A binder for this site on PhzF, a phenazine biosynthesis protein from Gammaproteobacteria, faces mixed chemistry. Strands bearing charged arginines and aromatic rings lie beside helices and loops, and any polar group that loses its water on binding needs a new partner. All structures and outcomes described here are computed predictions, and none comes from an assay.

Target sequence: MDRFVEFYHLNAFVAQGQGGNPAGVVRHADMLDDAQMQAIATDFGYPETAFICHSEHADIRLRFFTPTNEVAFCGHATVATFSALWQLGELEAGDYTQETGAGVLQVSILDSGKVNFETAIPVISDGPNEKVIADAFHIDSKDILSTGLPVKVVSAGGPNIILPLASLDALARMSQDREAVIALTEAYDCIGVHAFALSPHESDITACCRNFAPAVGVDEEAATGSAAAALAAYLTEYQGTHNRFVFEQGEHIGARSLLSAVVKVDAQGHHRAWVGGEANTLARRGYRLDAISA

Starting minibinder, 82 residues: MQIKISKDFDYIDQDFEDIMKVIEKYGITKEELAELLGYQNENVIFFEDDGNIIVDFSPKGTVEEGEIILQKFIEKVREMLQ

Predicted complex (target, then binder):
Amino acid sequence: MDRFVEFYHLNAFVAQGQGGNPAGVVRHADMLDDAQMQAIATDFGYPETAFICHSEHADIRLRFFTPTNEVAFCGHATVATFSALWQLGELEAGDYTQETGAGVLQVSILDSGKVNFETAIPVISDGPNEKVIADAFHIDSKDILSTGLPVKVVSAGGPNIILPLASLDALARMSQDREAVIALTEAYDCIGVHAFALSPHESDITACCRNFAPAVGVDEEAATGSAAAALAAYLTEYQGTHNRFVFEQGEHIGARSLLSAVVKVDAQGHHRAWVGGEANTLARRGYRLDAISA
Amino acid sequence: MQIKISKDFDYIDQDFEDIMKVIEKYGITKEELAELLGYQNENVIFFEDDGNIIVDFSPKGTVEEGEIILQKFIEKVREMLQ
């Protein structure tokens, strides 16, 4: 008769135990109905909350809710979930499957507790003119053109405009014109703009990144797993031999995050991307939510 | 809304253990500690259930409001251990 919901408060894609993208994780969620899951996600207010359910088809079933609706998949909430289960000793390092609204997807836990997940196959298409997107962010188009890299749309489950910048200074100077960015992302059927500047060759960080998604209510995001996969595929295509990447994101909003990515070419010649990171558990509590409003 | 600080969850965040240290140090109950710190009133009630600490928020408080209150309580508990 104990109706306490076990809830984990985490940050995913943390950098040395700090920053990251907040997620909630609810264990033993099979007894919750859809309205209850949504009400919990609304009340806690995380960007996404993951609900751990039983699966007949995979090792676990995950359902993901924003404060307003269910979504088919969330990378950082996946990292949070598997990291929490590993920290509890309920899962060992190894390979797992998760049943999601996007299908059955692969997840790996490394010996260190780092979690890697497979994304959708990246697809590359043409992006906006360099001057148009430079104007939308109040930067000089030379900051883009001097890279020698193209502006492209890349989708690895969520399409983003990939915006190469010549320097970390150019990345830091970006200031979005929200209406212009909304118009651009809508014109190219994208969730957001994922800008990057390559780090010096001696750095452990491949690129520093910023993600802007004002059309979906996120002015700047701390860590964007699908965009990291998209950027990894982009760099594999346009930069040549590298297939392993470490991306920094969220520094400019005080939530420094680290995302790793690995790109492999499958038998059909498609780039397959895996994204990974660590999560930090901030708290675990029980909640009785009789007060969920009708 | 109720929040449970479980004796079984303490290995992650030490909240339960820190509360119990203060309880033992001063020889008081969990309810007495909450009252002493100003957190036992008509809107926030601490009590014990099966060795766990339950915090009842009334009227219907939000999770955010409840977590703020709980964190302030725990901060005061930790100050008492210094």
């Amino acid at each position: 008769m104990d109706r306490f919901v076990e809830f984990y408060h985490l940050n995913a894609f943390v950098a040395q135990g700090q920053g990251g993208n907040p997620a909630g994780v609810v264990r033993h969620a099979d007894m919750l109905d859809d309205a209850q899951m949504q009400a919990i996600a609304t009340d806690f207010g995380y960007p996404e909350t993951a609900f751990i359910c039983h699966s007949e088809h995979a090792d676990i079933r995950l359902r993901f809710f924003t404060p307003t609706n269910e979504v088919a998949f969330c990378g950082h909430a996946t990292v949070a979930t598997f990291s929490a289960l590993w920290q509890l000793g309920e899962l060992e390092a190894g390979d797992y499957t998760q049943e999601t609204g996007a299908g059955v997807l692969q997840v790996s836990i490394l010996d260190s507790g780092k979690v890697n997940f497979e994304t959708a196959i990246p697809v590359i298409s043409d992006g906006p003119n360099e001057k148009v997107i430079a104007d939308a962010f109040h930067i000089d188009s030379k900051d883009i053109l001097s890279t020698g890299l193209p502006v492209k749309v890349v989708s690895a489950g969520g399409p983003n405009i990939i915006l190469p910048l010549a320097s970390l200074d150019a990345l830091a100077r970006m200031s979005q014109d929200r209406e212009a960015v909304i118009a651009l992302t809508e014109a190219y059927d994208c969730i957001g703009v994922h800008a990057f500047a390559l780090s010096p060759h001696e750095s452990d960080i491949t690129a520093c990144c910023r993600n802007f998604a004002p059309a979906v209510g996120v002015d700047e995001e701390a860590a964007t797993g699908s965009a990291a996969a998209a950027l990894a595929a982009y760099l594999t295509e346009y930069q040549g031999t590298h297939n392993r990447f470490v991306f920094e994101q969220g520094e400019h909003i005080g939530a420094r995050s680290l995302l790793s990515a690995v790109v492999k070419v499958d038998a059909q010649g498609h780039h397959r991307a895996w994204v990974g990171g660590e999560a930090n558990t901030l708290a675990r509590r029980g909640y009785r939510l009789d007060a969920i409003s009708a | 809304m109720q929040i449970k600080i479980s004796k079984d969850f303490d290995y992650i965040d030490q909240d339960f253990e820190d509360i119990m240290k203060v309880i033992e140090k001063y020889g008081i109950t969990k309810e007495e500690l909450a009252e002493l710190l100003g957190y036992q009133n008509e809107n926030v009630i601490f009590f014990e259930d099966d060795g766990n600490i339950i915090v009842d928020f009334s009227p219907k408080g939000t999770v955010e409001e409840g977590e703020i209150i709980l964190q302030k309580f725990i901060e005061k508990v930790r100050e008492m251990l210094q």

Each round makes one or more replacements in the template, the best binder so far, and is compared with it.

## Round 1: Glu67 to Tyr

Glu67, in the binder's third helix, forms a salt bridge with target Arg285 and both hydrogen-bonds to and rests against target Tyr287. With Tyr here, the design is predicted to bind much more weakly. No reliable pose emerges, suggesting that the starting interface depends on those contacts or accommodates the ring poorly.

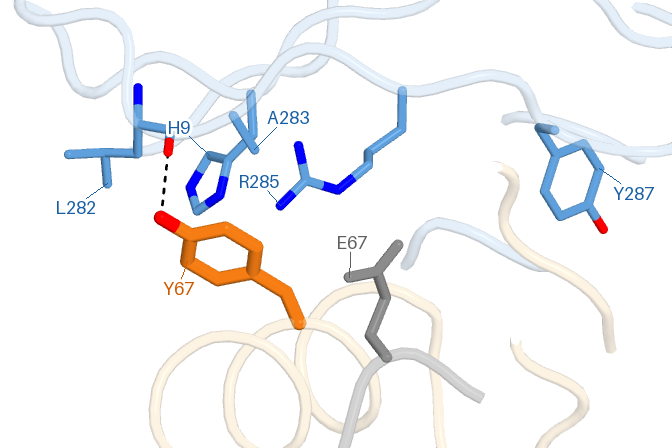
Glu67 to Tyr, with the old side chain gray, the new one orange, and target residues including Arg285 and Tyr287 blue. Each close-up shows one of several predicted models, with close polar atoms joined by dashes; the text follows the consensus of the predictions, so the two can differ.

## Round 2: Met1 to Gln, Ile5 to Tyr

In the binder's first strand, Met1 lies against target Leu289 and Ile5 grazes target Arg285. Predicted binding is much weaker, and the binder cannot be placed with confidence. Either replacement could disturb the strand's packing.

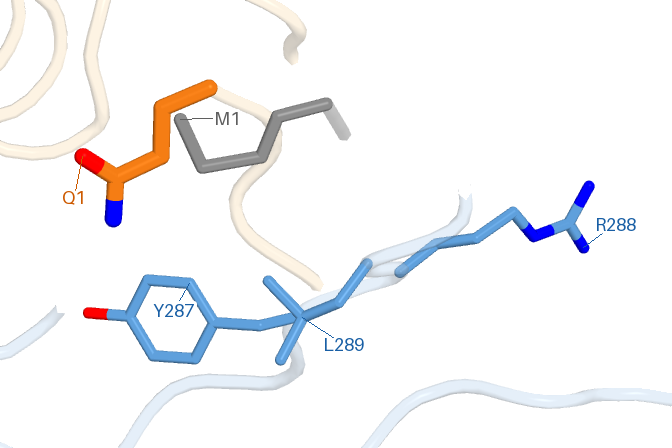
Met1 to Gln, overlaid on the template's pose near target Tyr287, Arg288 and Leu289.

## Round 3: Val63 to Arg

Val63, in the binder's third helix, sits against target Asp43 and Phe44. The variant is predicted to bind more weakly. Arg keeps both contacts, reaches target Tyr287, and gives Asp43 a salt bridge and a hydrogen bond to its backbone. Losses elsewhere may outweigh these gains: binder Met1, Ile12 and Glu67 lose their interactions with target Leu289, Arg284 and Arg285, respectively.

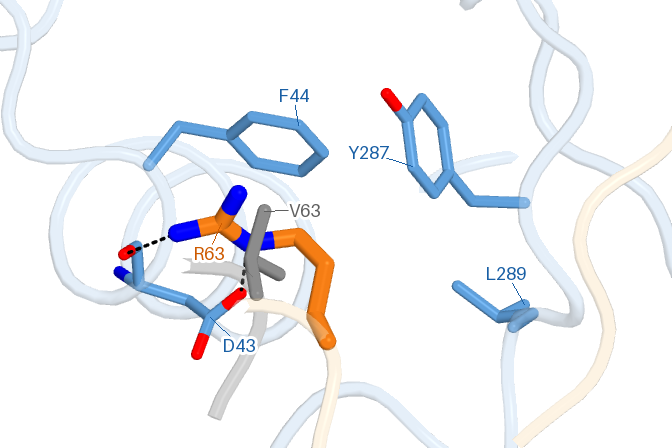
Val63 to Arg beside target Asp43, Phe44 and Tyr287.

## Round 4: Lys4 to Arg, Tyr11 to Gln, Glu67 to Asp

Binder Lys4, in the first strand, contacts target Phe4 and pairs with the backbone of target Gly286. The binder's loop residue Tyr11 brushes target Leu88 and Arg284, while its Glu67 engages target Arg285 and Tyr287. Together the replacements are predicted to weaken binding greatly, leaving no dependable pose. Asp may be too short to preserve Glu's contacts, but its effect is not isolated.

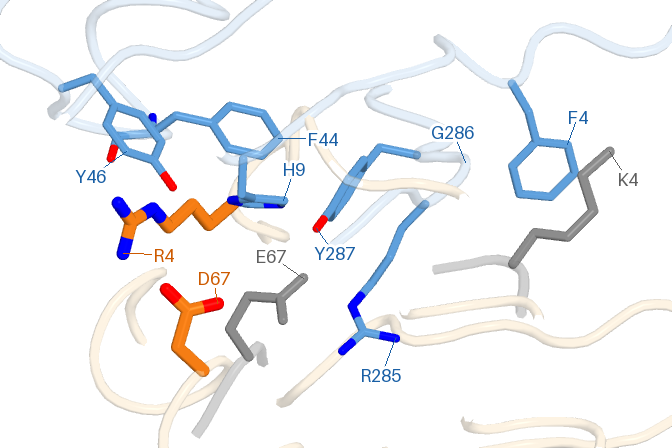
Lys4 to Arg and Glu67 to Asp, overlaid on the template's pose with target Phe4, Arg285 and Tyr287.

## Round 5: Met1 to Trp

Binder Met1, which touches target Leu289, now changes alone. This design is expected to bind much more weakly. Its placement is uncertain, but a rigid indole may not fit where flexible Met does.

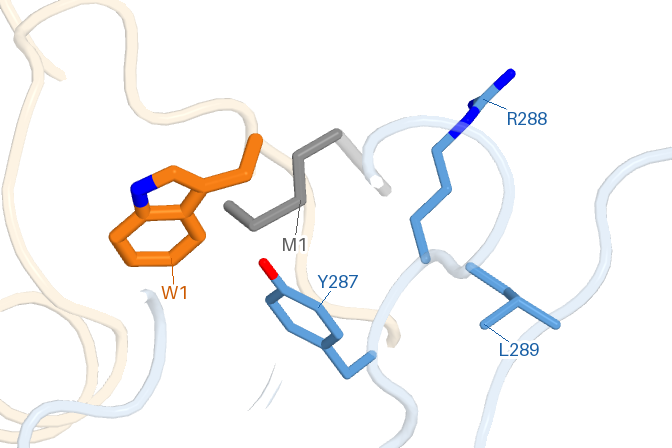
Met1 to Trp near target Tyr287, Arg288 and Leu289.

## Round 6: Tyr11 to Arg

Binder Tyr11 makes only glancing contact with target Leu88 and Arg284. The replacement gives much weaker predicted binding and no trustworthy pose, so the starting design remains the template. Such light contacts do not explain the loss, although repulsion from Arg284 is possible.

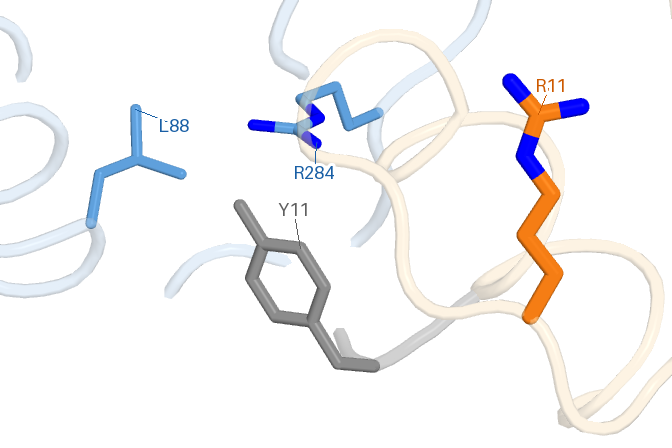
Tyr11 to Arg, overlaid on the template's pose beside target Leu88 and Arg284.

## Round 7: Glu64 to Leu

Glu64, in the binder's third helix, has no lasting target contact. The Leu variant is predicted to bind much more tightly and becomes the template. Leu64 nestles against target Gly45 and Tyr46 and forms a backbone hydrogen bond with target Phe44. A nonpolar side chain probably suits this patch because it is easier to bury than a carboxylate.

Elsewhere, binder Ile5 and Ile12 gain packing against target Arg285 and Leu88, and binder Asp49 pairs with target Arg288. Binder Met1 and Gln2 leave target Leu289 and Phe4, and binder Glu67 loses its hydrogen bond to target Tyr287.

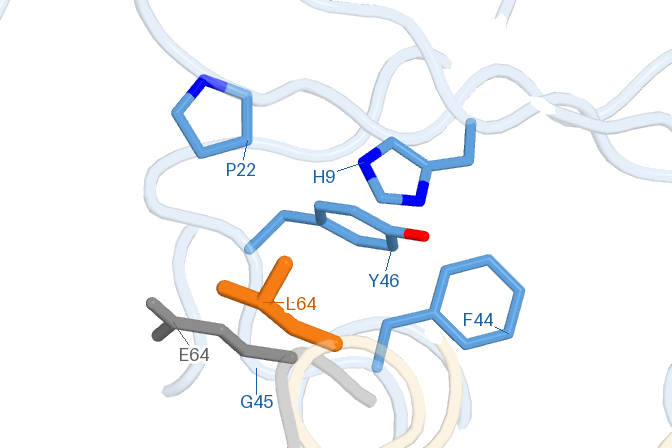
Glu64 to Leu near target Phe44, Gly45 and Tyr46, with the earlier binder overlaid on the new pose.

## Round 8: Asp49 to Glu

Asp49, in the binder's second strand, forms a salt bridge with target Arg288. Predicted binding is essentially unchanged, and the template stays. Glu makes the same bridge, so either length appears adequate.

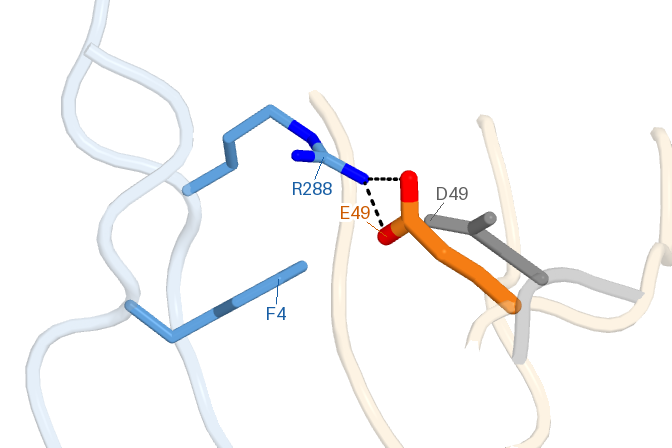
Asp49 to Glu with target Phe4 and Arg288.

## Round 9: Gly61 to Lys

Gly61, in a binder loop, skims target Asp43. The variant is predicted to bind about as tightly and is not retained. Lys finds no steady partner and probably faces solvent.

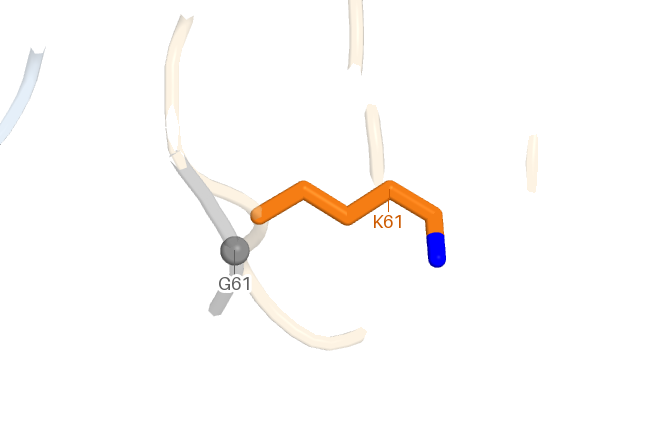
Gly61 to Lys, with no target residue near enough to draw.

## Round 10: Lys60 to Met

The neighbouring binder residue, Lys60, holds no persistent target contact. Modelled affinity stays level, and Lys is kept. Met is equally unengaged, and new contacts elsewhere, including a salt bridge from binder Asp10 to target Arg284, bring no evident benefit.

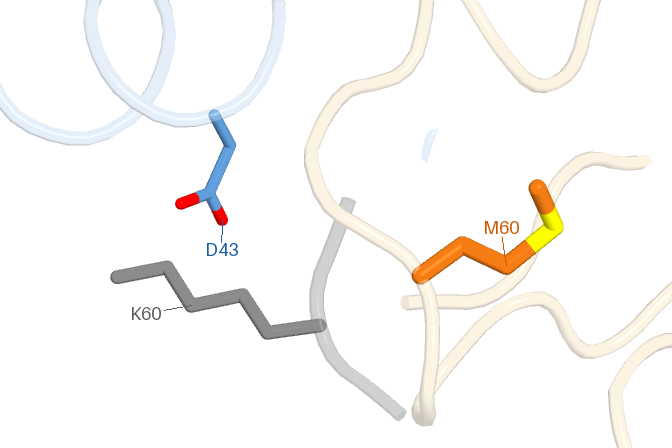
Lys60 to Met near target Asp43.

## Round 11: Phe9 to Pro, Lys30 to Ile

The binder's loop residue Phe9 leans on target Arg284, whereas Lys30, in its second helix, has no stable target contact. This pair is predicted to bind more tightly and is carried forward. Pro9 only grazes Arg284, and Ile30 stays off the interface. Binder Asp10 gains packing and a salt bridge with Arg284, while binder Asp49 and Val63 lose target Arg288 and Tyr287. Pro may stiffen the loop usefully, but neither replacement is tested alone, and the same Asp10 bridge accompanies no gain in round 10.

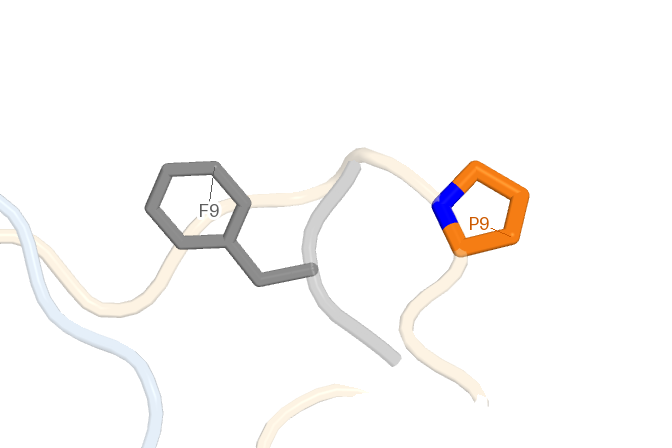
Phe9 to Pro, with the earlier binder overlaid on the new pose and no target residue in drawing range.

## Round 12: Glu67 to Phe

Binder Glu67 now touches target His9 and still bridges to target Arg285. Phe leaves predicted binding about the same and is not adopted. Its ring lies against target His9, Leu282 and Ala283, and binder Asp49 regains its bridge, perhaps offsetting the lost charge pair. The contrast with Tyr in round 1 may mean that Leu64 makes the binder less dependent on Glu67.

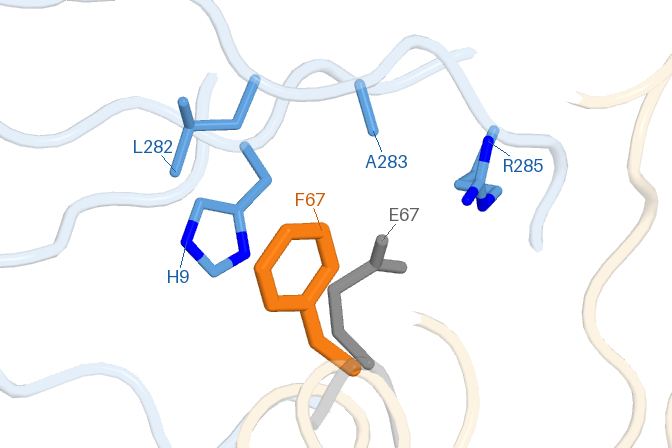
Glu67 to Phe among target His9, Leu282, Ala283 and Arg285.

## Round 13: Glu67 to Leu

The same Glu, with its contacts to target His9 and Arg285, gives way to an aliphatic residue. The design is predicted to bind comparably, leaving the template unchanged. Leu meets target Phe7 and His9, while binder Asp49 regains its bridge and binder Asp10 loses its own. Nonpolar packing again seems an even trade in this template.

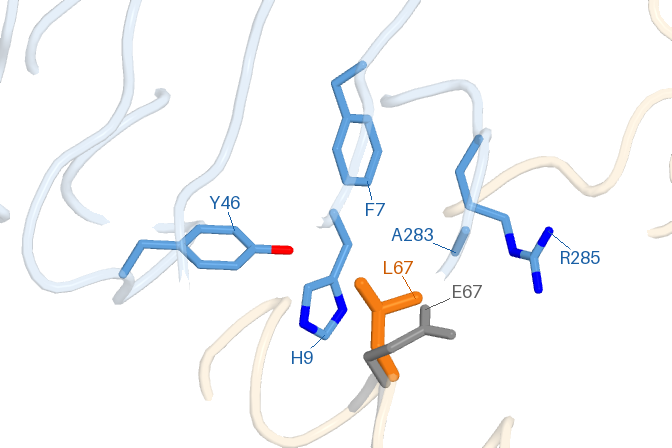
Glu67 to Leu near target Phe7, His9 and Arg285.

## Round 14: Leu64 to Val

Binder Leu64 covers target Pro22, Gly45 and Tyr46 and bonds to the backbone of target Phe44. Computed binding hardly changes, and Leu stays. Val misses Pro22 but preserves the rest, suggesting that a smaller nonpolar group suffices.

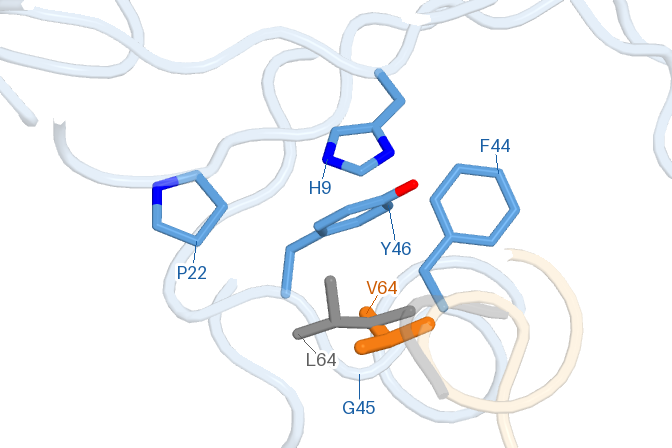
Leu64 to Val with target Pro22, Phe44, Gly45 and Tyr46.

## Round 15: Lys4 to Met, Asp49 to Glu, Gly61 to Tyr

Binder Lys4 forms a salt bridge with target Asp2 alongside its contacts with target Phe4 and Gly286. Binder Asp49 currently lacks a steady partner, and binder Gly61 brushes target Asp43. The combination is predicted to bind more tightly and becomes the template.

Met4 exchanges the salt bridge for packing against the target's Met1, keeping the other contacts and the backbone bond. Glu49 reaches target Arg288, while Tyr61 makes no lasting contact. Nonpolar packing and the restored charge pair may both help, although Glu49 alone is neutral in an earlier template.

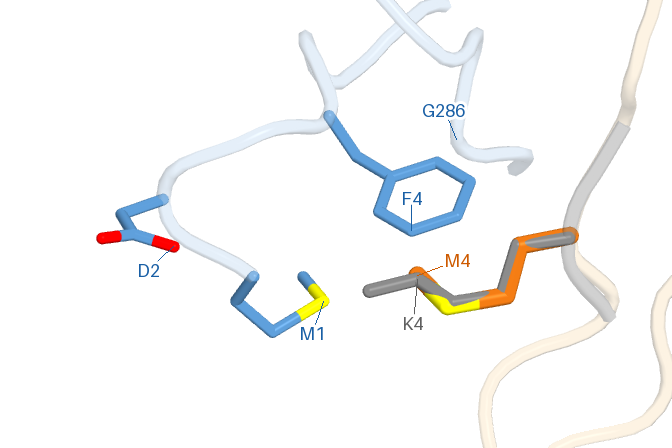
Lys4 to Met beside target Met1, Asp2, Phe4 and Gly286.

## Round 16: Ile5 to Ala, Leu64 to Ile, Ile74 to Glu

Binder Ile5 rests on target Arg285, which Ile74 of the binder's third helix only grazes. Binder Leu64 engages target Pro22 and Phe44 through Tyr46. The variant is predicted to bind much more weakly and is set aside.

Ile64 keeps Leu's contacts and Glu74 gains a salt bridge with Arg285, but Ala5 scarcely reaches that arginine, and binder Ile12 loses target Tyr8, Leu88 and Thr281. Removing two isoleucines may loosen the binder's own packing, though no single replacement can be blamed.

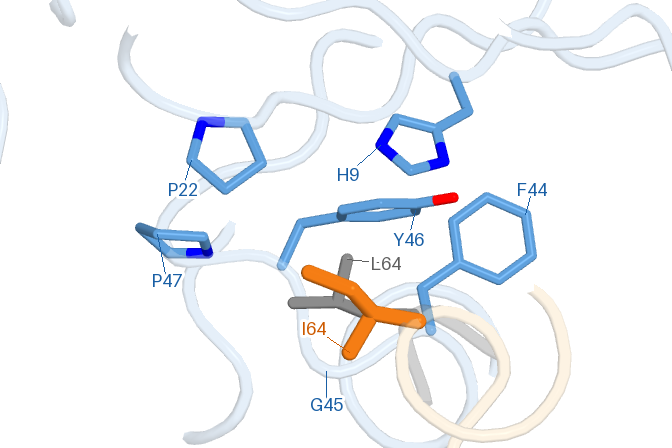
Leu64 to Ile among target Pro22, Phe44, Gly45 and Tyr46.

## The resulting design

The round 15 variant ranks best and is predicted to bind much more tightly than the starting design. It carries Met4, Pro9, Ile30, Glu49, Tyr61 and Leu64.

Final sequence: MQIMISKDPDYIDQDFEDIMKVIEKYGITIEELAELLGYQNENVIFFEEDGNIIVDFSPKYTVLEGEIILQKFIEKVREMLQ

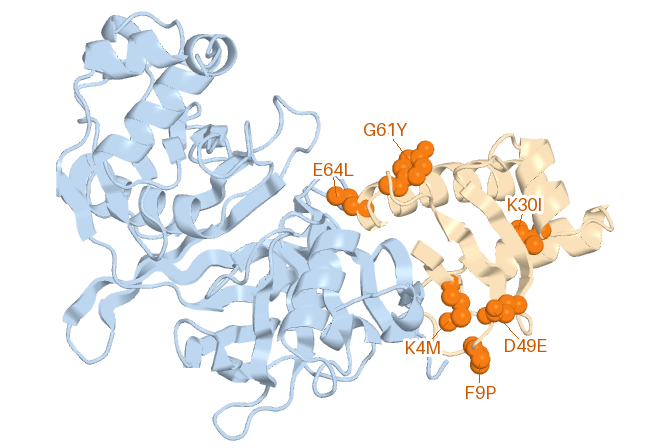
The final complex, with the target pale blue, the binder pale orange, and side chains that differ from the start as orange spheres.

The predictions favor a binder whose first strand pairs, through positions 2 and 4, with the backbone of target Arg288 and Gly286. Nonpolar binder residues at 3, 4, 5 and 12 supply packing, while binder Asp13, Asp15 and Glu49 meet the target's arginines. In the third helix, they favor Val over Arg at 63 and, most clearly, an aliphatic residue such as Leu or Val at 64, against target Gly45 and Tyr46. In a later template containing Leu64, position 67 accepts Glu, Phe or Leu. The predictions argue against Trp at binder position 1, Arg at 11, and accepting a new salt bridge at the cost of established packing.